Q: What surface of the target does the binder cover?

A: The target is magnesium-dependent phosphatase-1 from a PVC group bacterium, possibly just one domain of it. A nanobody covers a stretch of loops and helices where an acidic cluster lies among aromatic, aliphatic and basic side chains. All structures and binding changes here are computational predictions rather than observations.

Q: These are the starting sequences, each numbered sequentially, without an antibody numbering scheme.

Target: MSRRIIFLDIDGVLNHWSSPPAPLYFPCDPANVACFNRLVATAGAEIVVSSDWRNIMSWERLCTILVQHGVSGEFVGKTPSLDREGPFDRRPIRGHEVDLWLKEERFEGEFVILDDRGDLEPHGHRLVRTDPEVGLVEADVQRAMQLLGGATDERNNVVDSPLLQNVRDDDL

Nanobody: QVQLVESGGGLVQPRGSLRLSCAASGFTGRIKRMSWYRQAPGKEREMVSTIYYAIPYANYSDSVKGRFTISRDNAKNTVYLHMNSLKPEDTAVYYCNADLTDDYPWGQGTQVTVSS

Here is the predicted structure of the unmutated complex.
Amino acid sequence: MSRRIIFLDIDGVLNHWSSPPAPLYFPCDPANVACFNRLVATAGAEIVVSSDWRNIMSWERLCTILVQHGVSGEFVGKTPSLDREGPFDRRPIRGHEVDLWLKEERFEGEFVILDDRGDLEPHGHRLVRTDPEVGLVEADVQRAMQLLGGATDERNNVVDSPLLQNVRDDDL
Amino acid sequence: QVQLVESGGGLVQPRGSLRLSCAASGFTGRIKRMSWYRQAPGKEREMVSTIYYAIPYANYSDSVKGRFTISRDNAKNTVYLHMNSLKPEDTAVYYCNADLTDDYPWGQGTQVTVSS
């Protein structure tokens, strides 16, 4: 089985900007985290953090905060940070940071990007764009699973059955 | 159109104070970060201070730590740079830059001149 990577943004994915103001000092919404944990478990994916949070605190503290807020899965690293080239450079860089990680790690598996940003060149076709007003929801999980190649884990081929799609919400 | 408008620059004596403002308008979505940069004559543009919106965190270049404070007013989509204990070497054009999720606009700049 090839490895599966989720490139994880946090703001607008594991939290959201709905009314009232989100508790920014406790930066994860339980419903968004539940969706994410279901995706990680179902896909058998590893986590690479692409959020600005990776530039604000140590890796160890970042992982600790995410675990304390219920995020599960294997954190395998963070994307490198790229600088803008000049004082008026308005180009998006998040997709190039992902690209650099893929190249430096020589990654050959499947991946998906969870982000509320719209331009993730050169990997825009791997983007599951969340609505930052609500964060990661079940529809996003389904799109992410489709990009990752569906549930191909140890549960066997029965997971692809249409009948499992109607079982219940808390399974997927 | 997306706009960042800086204001509050001017001429000030050494050890004086100024407050710069940067107001963002004409965008959709949310502000993820606001930054102040400056460029002195003959020098490269340098970061002065950055404030993040999701976590209450701000950083500063070493040359301004303890003298400058960045703050924000979310209702007005505005950040402030409170500049104290100003020195002649703080003379520069000060620029605002923002991460607005899908756009990274710059303001036109505001001149700060500290007399020598």
């Amino acid at each position: 089985m090839s490895r599966r990577i989720i490139f994880l943004d946090i703001d607008g994915v594991l939290n959201h900007w709905s009314s009232p103001p989100a508790p920014l000092y406790f930066p994860c919404d339980p419903a968004n985290v539940a969706c994410f944990n279901r995706l990680v478990a179902t896909a058998g994916a590893e986590i690479v953090v692409s959020s600005d949070w990776r530039n604000i605190m140590s890796w160890e503290r970042l992982c600790t905060i995410l675990v304390q807020h219920g995020v599960s899965g294997e954190f395998v690293g963070k994307t490198p940070s790229l600088d803008r080239e000049g004082p008026f450079d308005r180009r998006p860089i998040r997709g190039h940071e992902v690209d650099l990680w893929l190249k430096e790690e020589r990654f050959e598996g499947e991946f998906v990007i969870l982000d509320d940003r719209g331009d993730l060149e050169p990997h825009g076709h791997r983007l599951v764009r969340t609505d930052p007003e609500v964060g990661l929801v079940e529809a996003d999980v389904q799109r992410a699973m489709q990009l990752l190649g569906g549930a191909t884990d140890e549960r066997n081929n029965v997971v692809d059955s249409p009948l499992l799609q109607n079982v219940r919400d808390d399974d997927l | 159109q997306v706009q960042l408008v800086e204001s509050g620059g001017g001429l000030v004596q050494p050890r004086g104070s100024l407050r710069l403002s940067c107001a963002a308008s004409g965008f959709t979505g949310r502000i993820k970060r606001m930054s102040w940069y400056r460029q002195a004559p003959g020098k490269e543009r340098e970061m002065v201070s950055t404030i993040y919106y999701a976590i209450p965190y701000a950083n500063y270049s070493d040359s301004v730590k303890g003298r400058f404070t960045i703050s924000r007013d979310n209702a007005k989509n505005t950040v402030y740079l409170h500049m104290n204990s100003l020195k002649p070497e703080d003379t520069a054009v000060y620029y605002c830059n923002a991460d607005l999720t899908d756009d990274y606009p710059w303001g036109q700049g505001t001149q700060v001149t500290v007399s020598s």

How do they meet?

A: In the nanobody's CDR1, K32 forms salt bridges with target D9 and D116. CDR2 lies against target Y25, W53 and I56, while CDR3 reaches target R117 and R129. Edits are always to the nanobody, and each design is compared with the best design so far.

Q: What happens with Y52I and P56S in CDR2, plus D99G in CDR3?

A: Predicted binding is about unchanged, so the starting design stays. I52 adds target D52 and W53 to the old contact with I56, but S56 lets go of target Y25. G99 gives up both a salt bridge to target R117 and an unfavorable proximity to target D52. The pose shifts, and gains and losses may cancel.

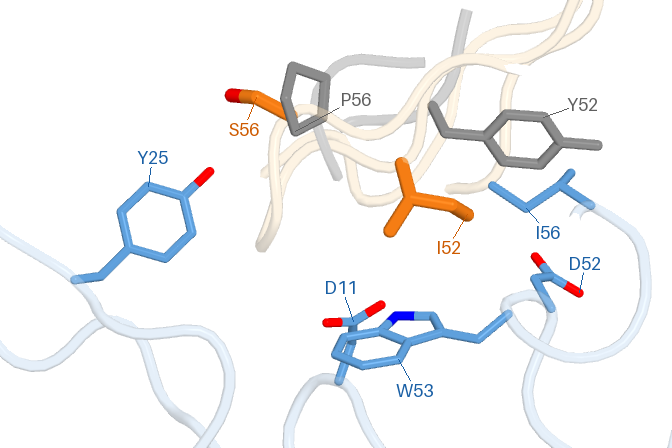
Y52I and P56S near target Y25, D52, W53 and I56, with old side chains gray, new ones orange and target residues blue. Throughout, dashed lines are the polar contacts of just the one model drawn; a bond that most other predictions lack is treated as absent in the text.

Q: What about Y52L, A54Y and Y104H?

A: This design is predicted to improve binding and becomes the best design so far, with all three edits carried forward. L52 touches target W53 as well as I56. Where alanine barely reached the target, Y54 rests against D11 and N15. H104 leaves target R84, R90 and P92 but keeps the hydrogen bond to R117. In the shifted pose, nanobody R33 pairs with target D52. Fuller CDR2 packing may help, though no edit is isolated.

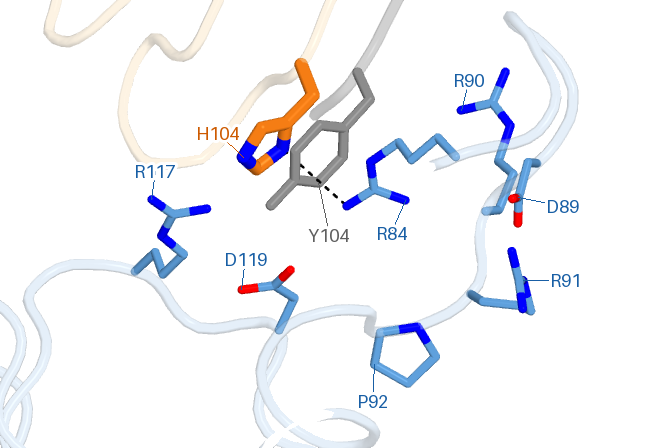
Y104H with target R84, R90, P92 and R117.

Q: And K32E, Y54L, D102R and H104Y?

A: The calculation strongly disfavors them. K32 paired with target D9 and D116, whereas E32 puts negative charge beside D11 and D116. R102 loses the aspartate's salt bridge to target R129 and hydrogen bond to the G118 backbone. L54 and Y104 still touch the target, so the charge reversals are the likeliest cause.

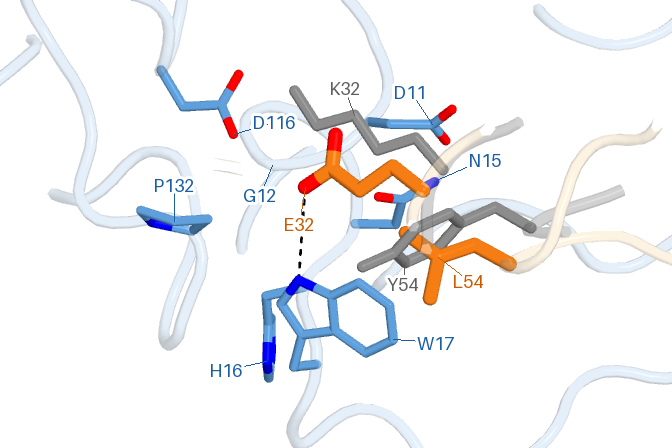
K32E and Y54L with target D11, N15, W17 and D116.

Q: How does R33Y fare alongside L52F, Y53W and Y57E?

A: It is expected to be a much weaker binder, and no reliable pose emerges. R33Y removes the charge that paired with target D52. Y57E replaces a ring lying against target I56, M57, R61 and I65 with an acid, probably a poor match for that largely nonpolar patch.

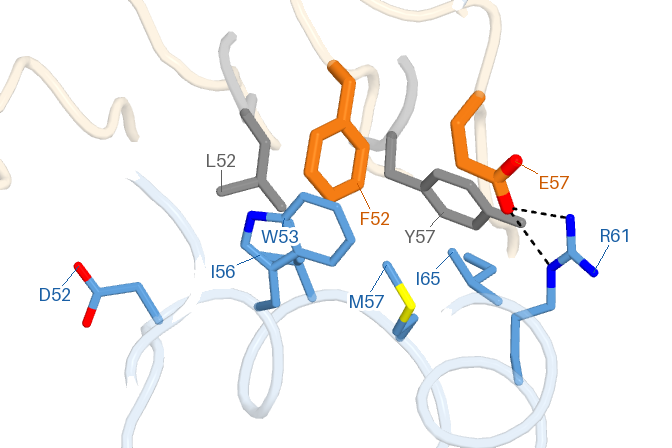
L52F and Y57E with target W53, I56, M57, R61 and I65.

Q: Suppose the edits are L52Y, Y54G, D99A and H104Y?

A: That design is far inferior by the score, and its placement is uncertain. It restores two starting tyrosines while removing the side chains that met target D11 and N15 (from Y54) and R117 (from D99). Glycine may also loosen CDR2, but the causes cannot be separated.

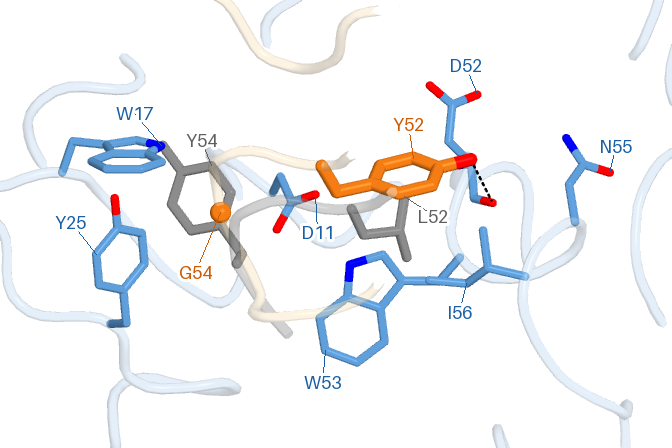
Y54G and L52Y with target D11, D52, W53 and I56.

Q: What do L52I, Y53R and I55L do within CDR2?

A: They are predicted to impair binding. I52 adds target D52, and R53 reaches target W17 where tyrosine had no stable partner. However, L55 trades target P27 and I65 for I56 and M57, while nanobody T50 and Y57 come off I56. The rearranged packing may fit less well despite its new contacts.

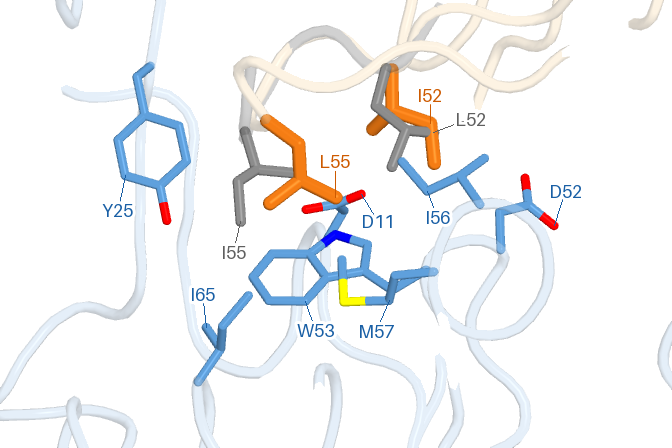
I55L and L52I with target D52, W53, I56, M57 and I65.

Q: And T28S, L52F, Y53N and Y57S?

A: This combination is heavily disfavored by the calculation, which cannot dock it convincingly. T28 and Y53 had little contact to lose. More plausibly, serine is too small to cover the target's I56 to I65 patch as Y57 did, or phenylalanine fits poorly beside target W53.

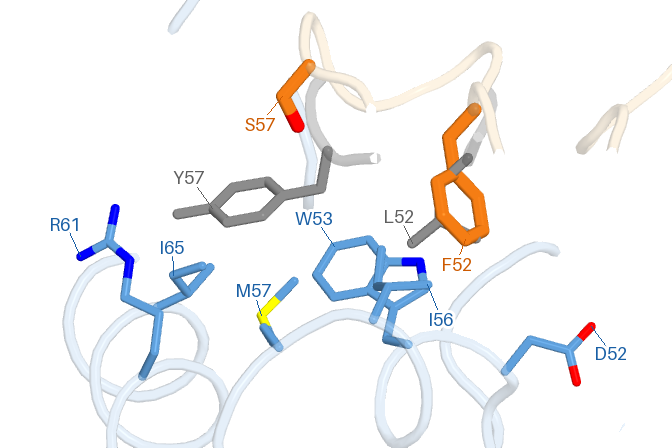
L52F and Y57S with target W53, I56, M57 and I65.

Q: How about R30K, K32R and R33Y, all in CDR1?

A: A far weaker binder is expected, with no dependable pose. R30 hydrogen-bonded to the backbone of target W17 and S19, while K32 and R33 engaged the target's aspartates. Two edits preserve charge, but lysine and arginine differ in reach and shape, and tyrosine cannot replace R33's salt bridge.

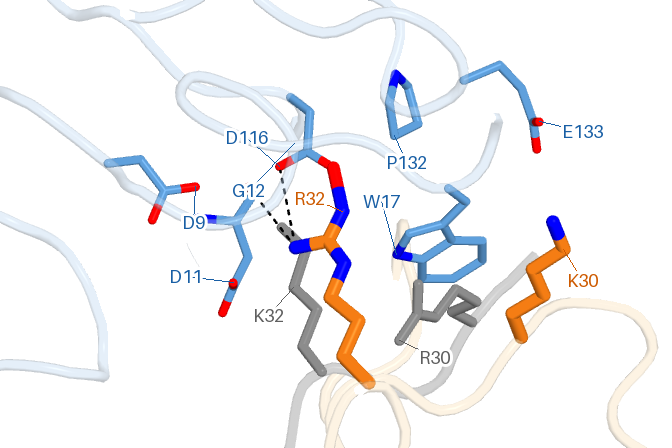
K32R and R30K with target D9, D11, W17 and D116.

Q: What if K32R comes with G29K and D99E?

A: The result is inferior by the score. R32 keeps the salt bridge to target D116 but loses D9 and the D11 backbone hydrogen bond. E99 still pairs with target R117, and K29 leans on W17. Nanobody I55 and Y57 also leave target I65. Arginine's broad tip may suit the acidic cluster less well than lysine's compact one.

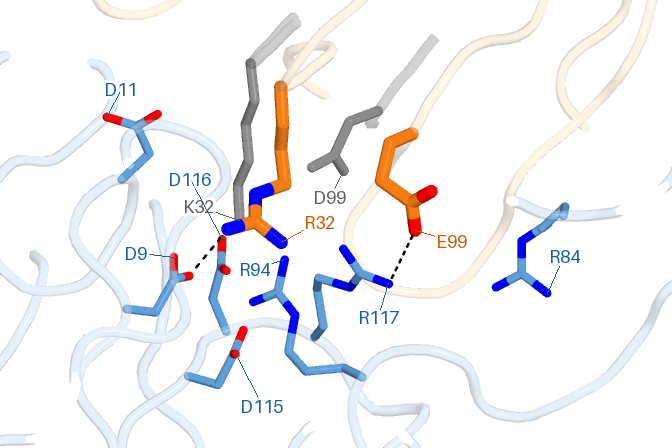
K32R and D99E with target D9, D11, D116 and R117.

Q: What is the outcome of R30S, L52K, Y57D and H104F?

A: They are predicted to impair binding severely, leaving the pose unresolved. Charges replace the side chains covering target W53, I56 and M57, where shedding water would probably be costly. S30 lacks arginine's reach toward target W17, and F104 cannot make histidine's side-chain hydrogen bond to R117.

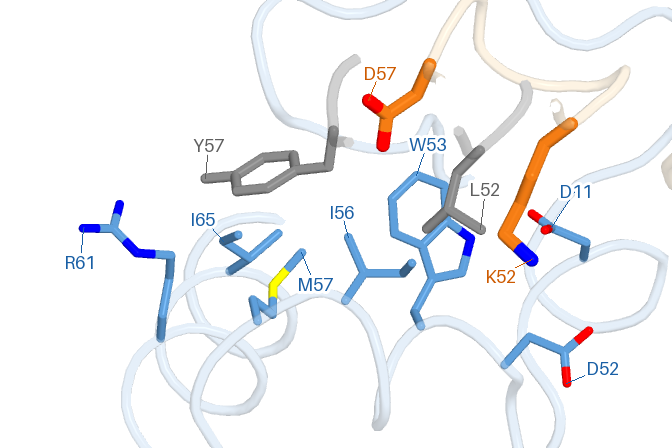
L52K and Y57D with target W53, I56, M57 and R61.

Q: And R30G, P56Y and D102E?

A: The calculation disfavors this design. G30 only grazes target W17, losing arginine's packing and hydrogen bonds. Y56, like proline, finds no lasting partner. E102 retains the salt bridge to target R129 but not the G118 backbone hydrogen bond, suggesting that length matters as well as charge.

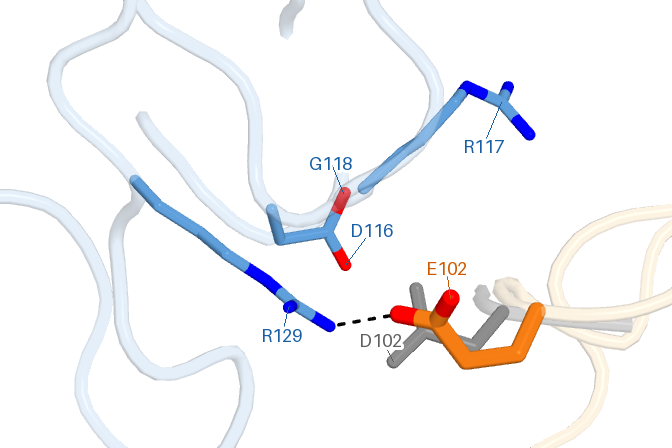
D102E with target G118 and R129.

Q: Where do R30L, T50A, L52I and I55T lead?

A: To a design expected to be a weaker binder. L30 packs against target D11, W17 and P132, and I52 again adds D52. But the smaller A50 hardly reaches target I56, and the more polar T55 only brushes P27 and W53. The pose shifts, and nanobody Y54 leaves target D11 and N15. Thinner CDR2 packing probably outweighs the gains.

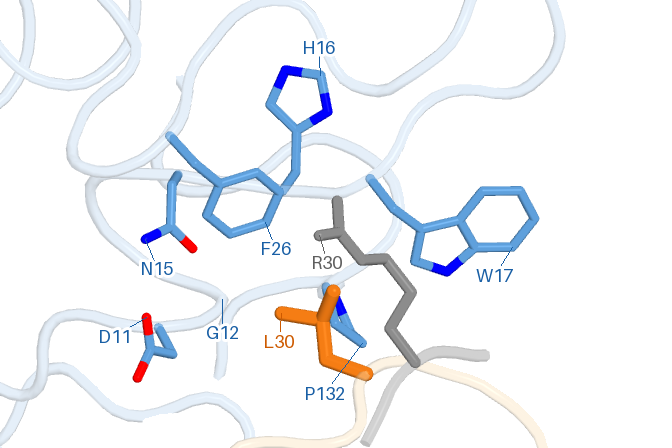
R30L with target D11, W17 and P132.

Q: What of R33L, Y57F and D102Y?

A: By the score, this design is far inferior. L33 touches target D52 without a salt bridge, and Y102 moves to target P132, abandoning R129 and G118. F57 stays on target I56, M57 and R61 but loses I65 and the hydrogen bond to R61. The missing charge pairs are plausible causes.

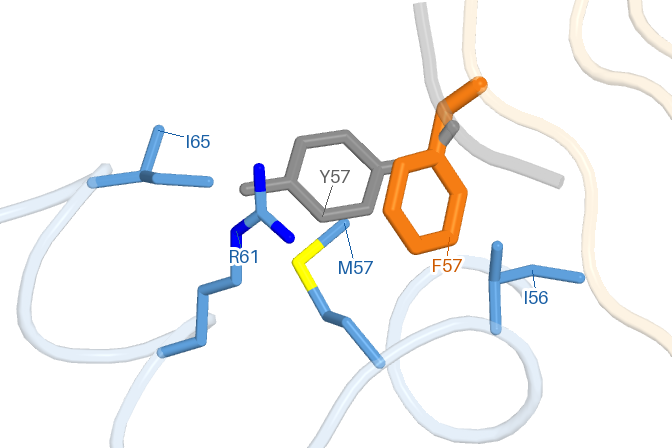
Y57F with target I56, M57, R61 and I65.

Q: And P56Y, Y57R, D102W and H104D?

A: Binding is predicted to be greatly impaired, and no trustworthy pose results. Y57R puts positive charge where the ring met target R61, which could cause repulsion. D102W removes the acid that paired with target R129, and H104D replaces the ring against R117.

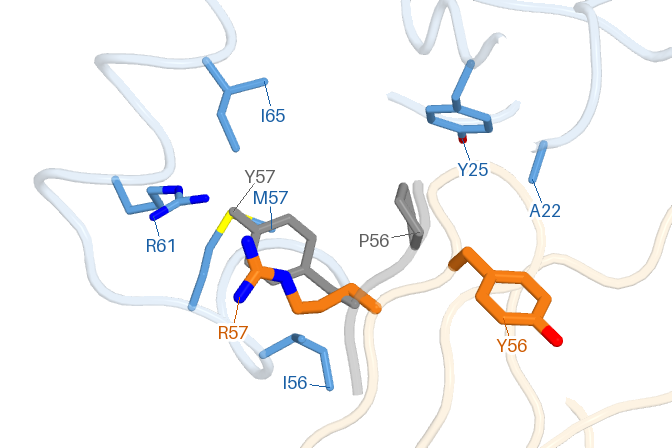
Y57R and P56Y, overlaid on the earlier design's pose, with target Y25, I56, M57 and R61.

Q: How do G29P, Y54N, A58L and N59K compare?

A: They are strongly disfavored by the calculation. P29 loses glycine's faint contact with target W17. N54 hydrogen-bonds to target D11 but leaves N15, and nanobody K32 loses target D9. L58 and K59 behave much like their predecessors. These modest changes do not explain so large a drop.

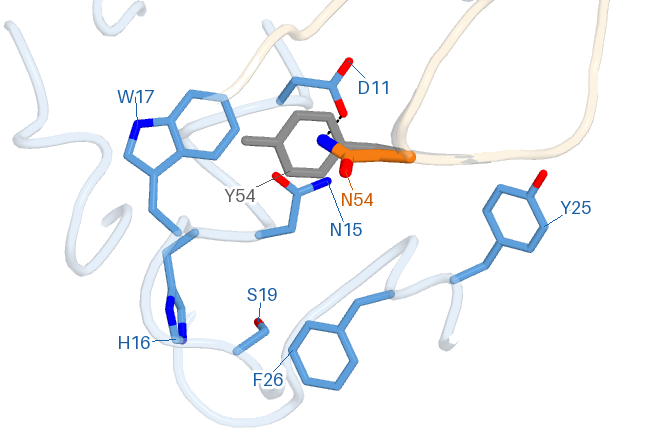
Y54N with target D11 and N15.

Q: What happens with L52F, Y53W and Y54I?

A: This is expected to be a much weaker binder. F52 keeps target I56 but loses W53, and the nanobody's new W53 finds no partner. I54 holds target D11 and N15 and adds W17. Nanobody N59 and T101 lose hydrogen bonds to target N55 and D116. The larger rings may seat CDR2 poorly.

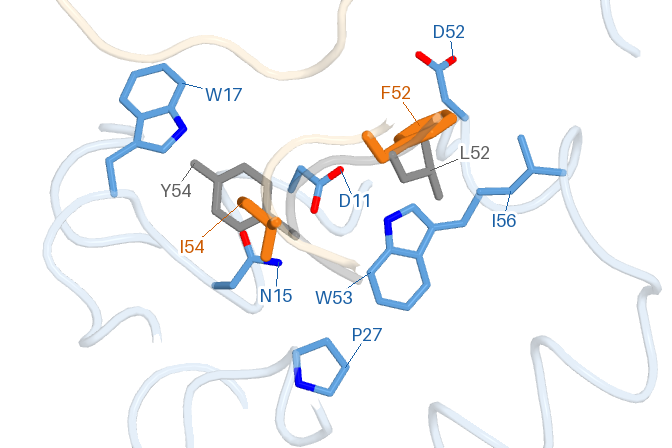
Y54I and L52F with target D11, N15, W17, W53 and I56.

Q: And R30M, I55V, P56M and Y57F?

A: These edits are predicted to improve binding, and all are kept. M30 stays against target W17 without arginine's hydrogen bonds, and V55 preserves contact with target P27, W53 and I65. M56 reaches target L24 and Y25, where proline had no stable contact. F57 covers target I56, M57 and R61, while nanobody Y54 gains H16 and F26, including a backbone hydrogen bond to F26. Broader packing apparently outweighs lost polar contacts, including nanobody K32's salt bridge to target D9. No single edit can take the credit.

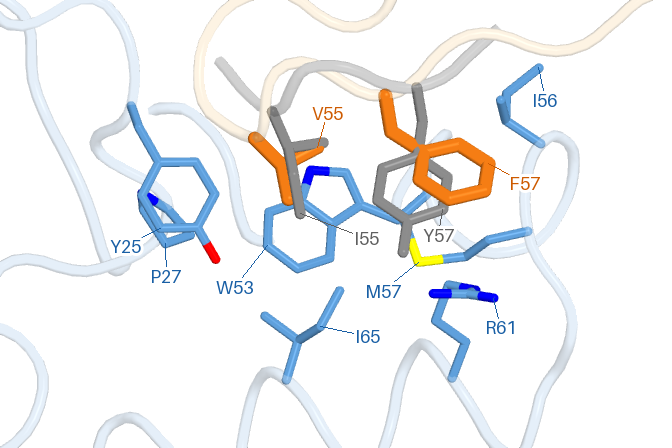
I55V and Y57F with target P27, W53, I56, M57, R61 and I65.

Q: Which design is best overall?

A: The last one, which is far superior to the start by the score and has a confidently predicted interface. It carries R30M, Y52L, A54Y, I55V, P56M, Y57F and Y104H.

Final nanobody: QVQLVESGGGLVQPRGSLRLSCAASGFTGMIKRMSWYRQAPGKEREMVSTILYYVMFANYSDSVKGRFTISRDNAKNTVYLHMNSLKPEDTAVYYCNADLTDDHPWGQGTQVTVSS

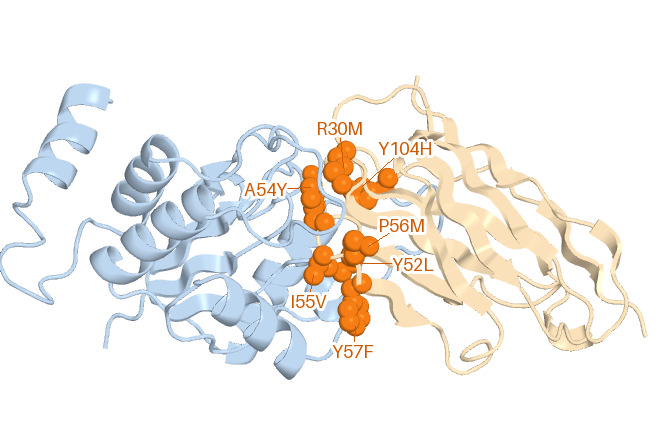
The whole final complex, with the target pale blue, the nanobody pale orange and side chains that differ from the start as orange spheres.

Q: What does this target want from a binder?

A: The predictions favor broad hydrophobic packing from CDR2, flanked by matched charges. In CDR2, that means leucine at nanobody position 52 against target W53 and I56, tyrosine at 54 along D11, N15 and F26, a branched nonpolar residue at 55 against P27 and I65, methionine at 56 on L24 and Y25, and an aromatic ring at 57 over I56 and M57. Position 30 suits a long side chain against target W17. The favored charge pairs are nanobody K32 with target D116, R33 with D52, and D102 with R129.

The predictions argue against removing or reversing those charges, and even K32R and D102E appear only in disfavored designs. So do phenylalanine or lysine at 52, replacements for Y54, and small or charged residues at 57. Because edits always come in groups, these preferences remain inferences.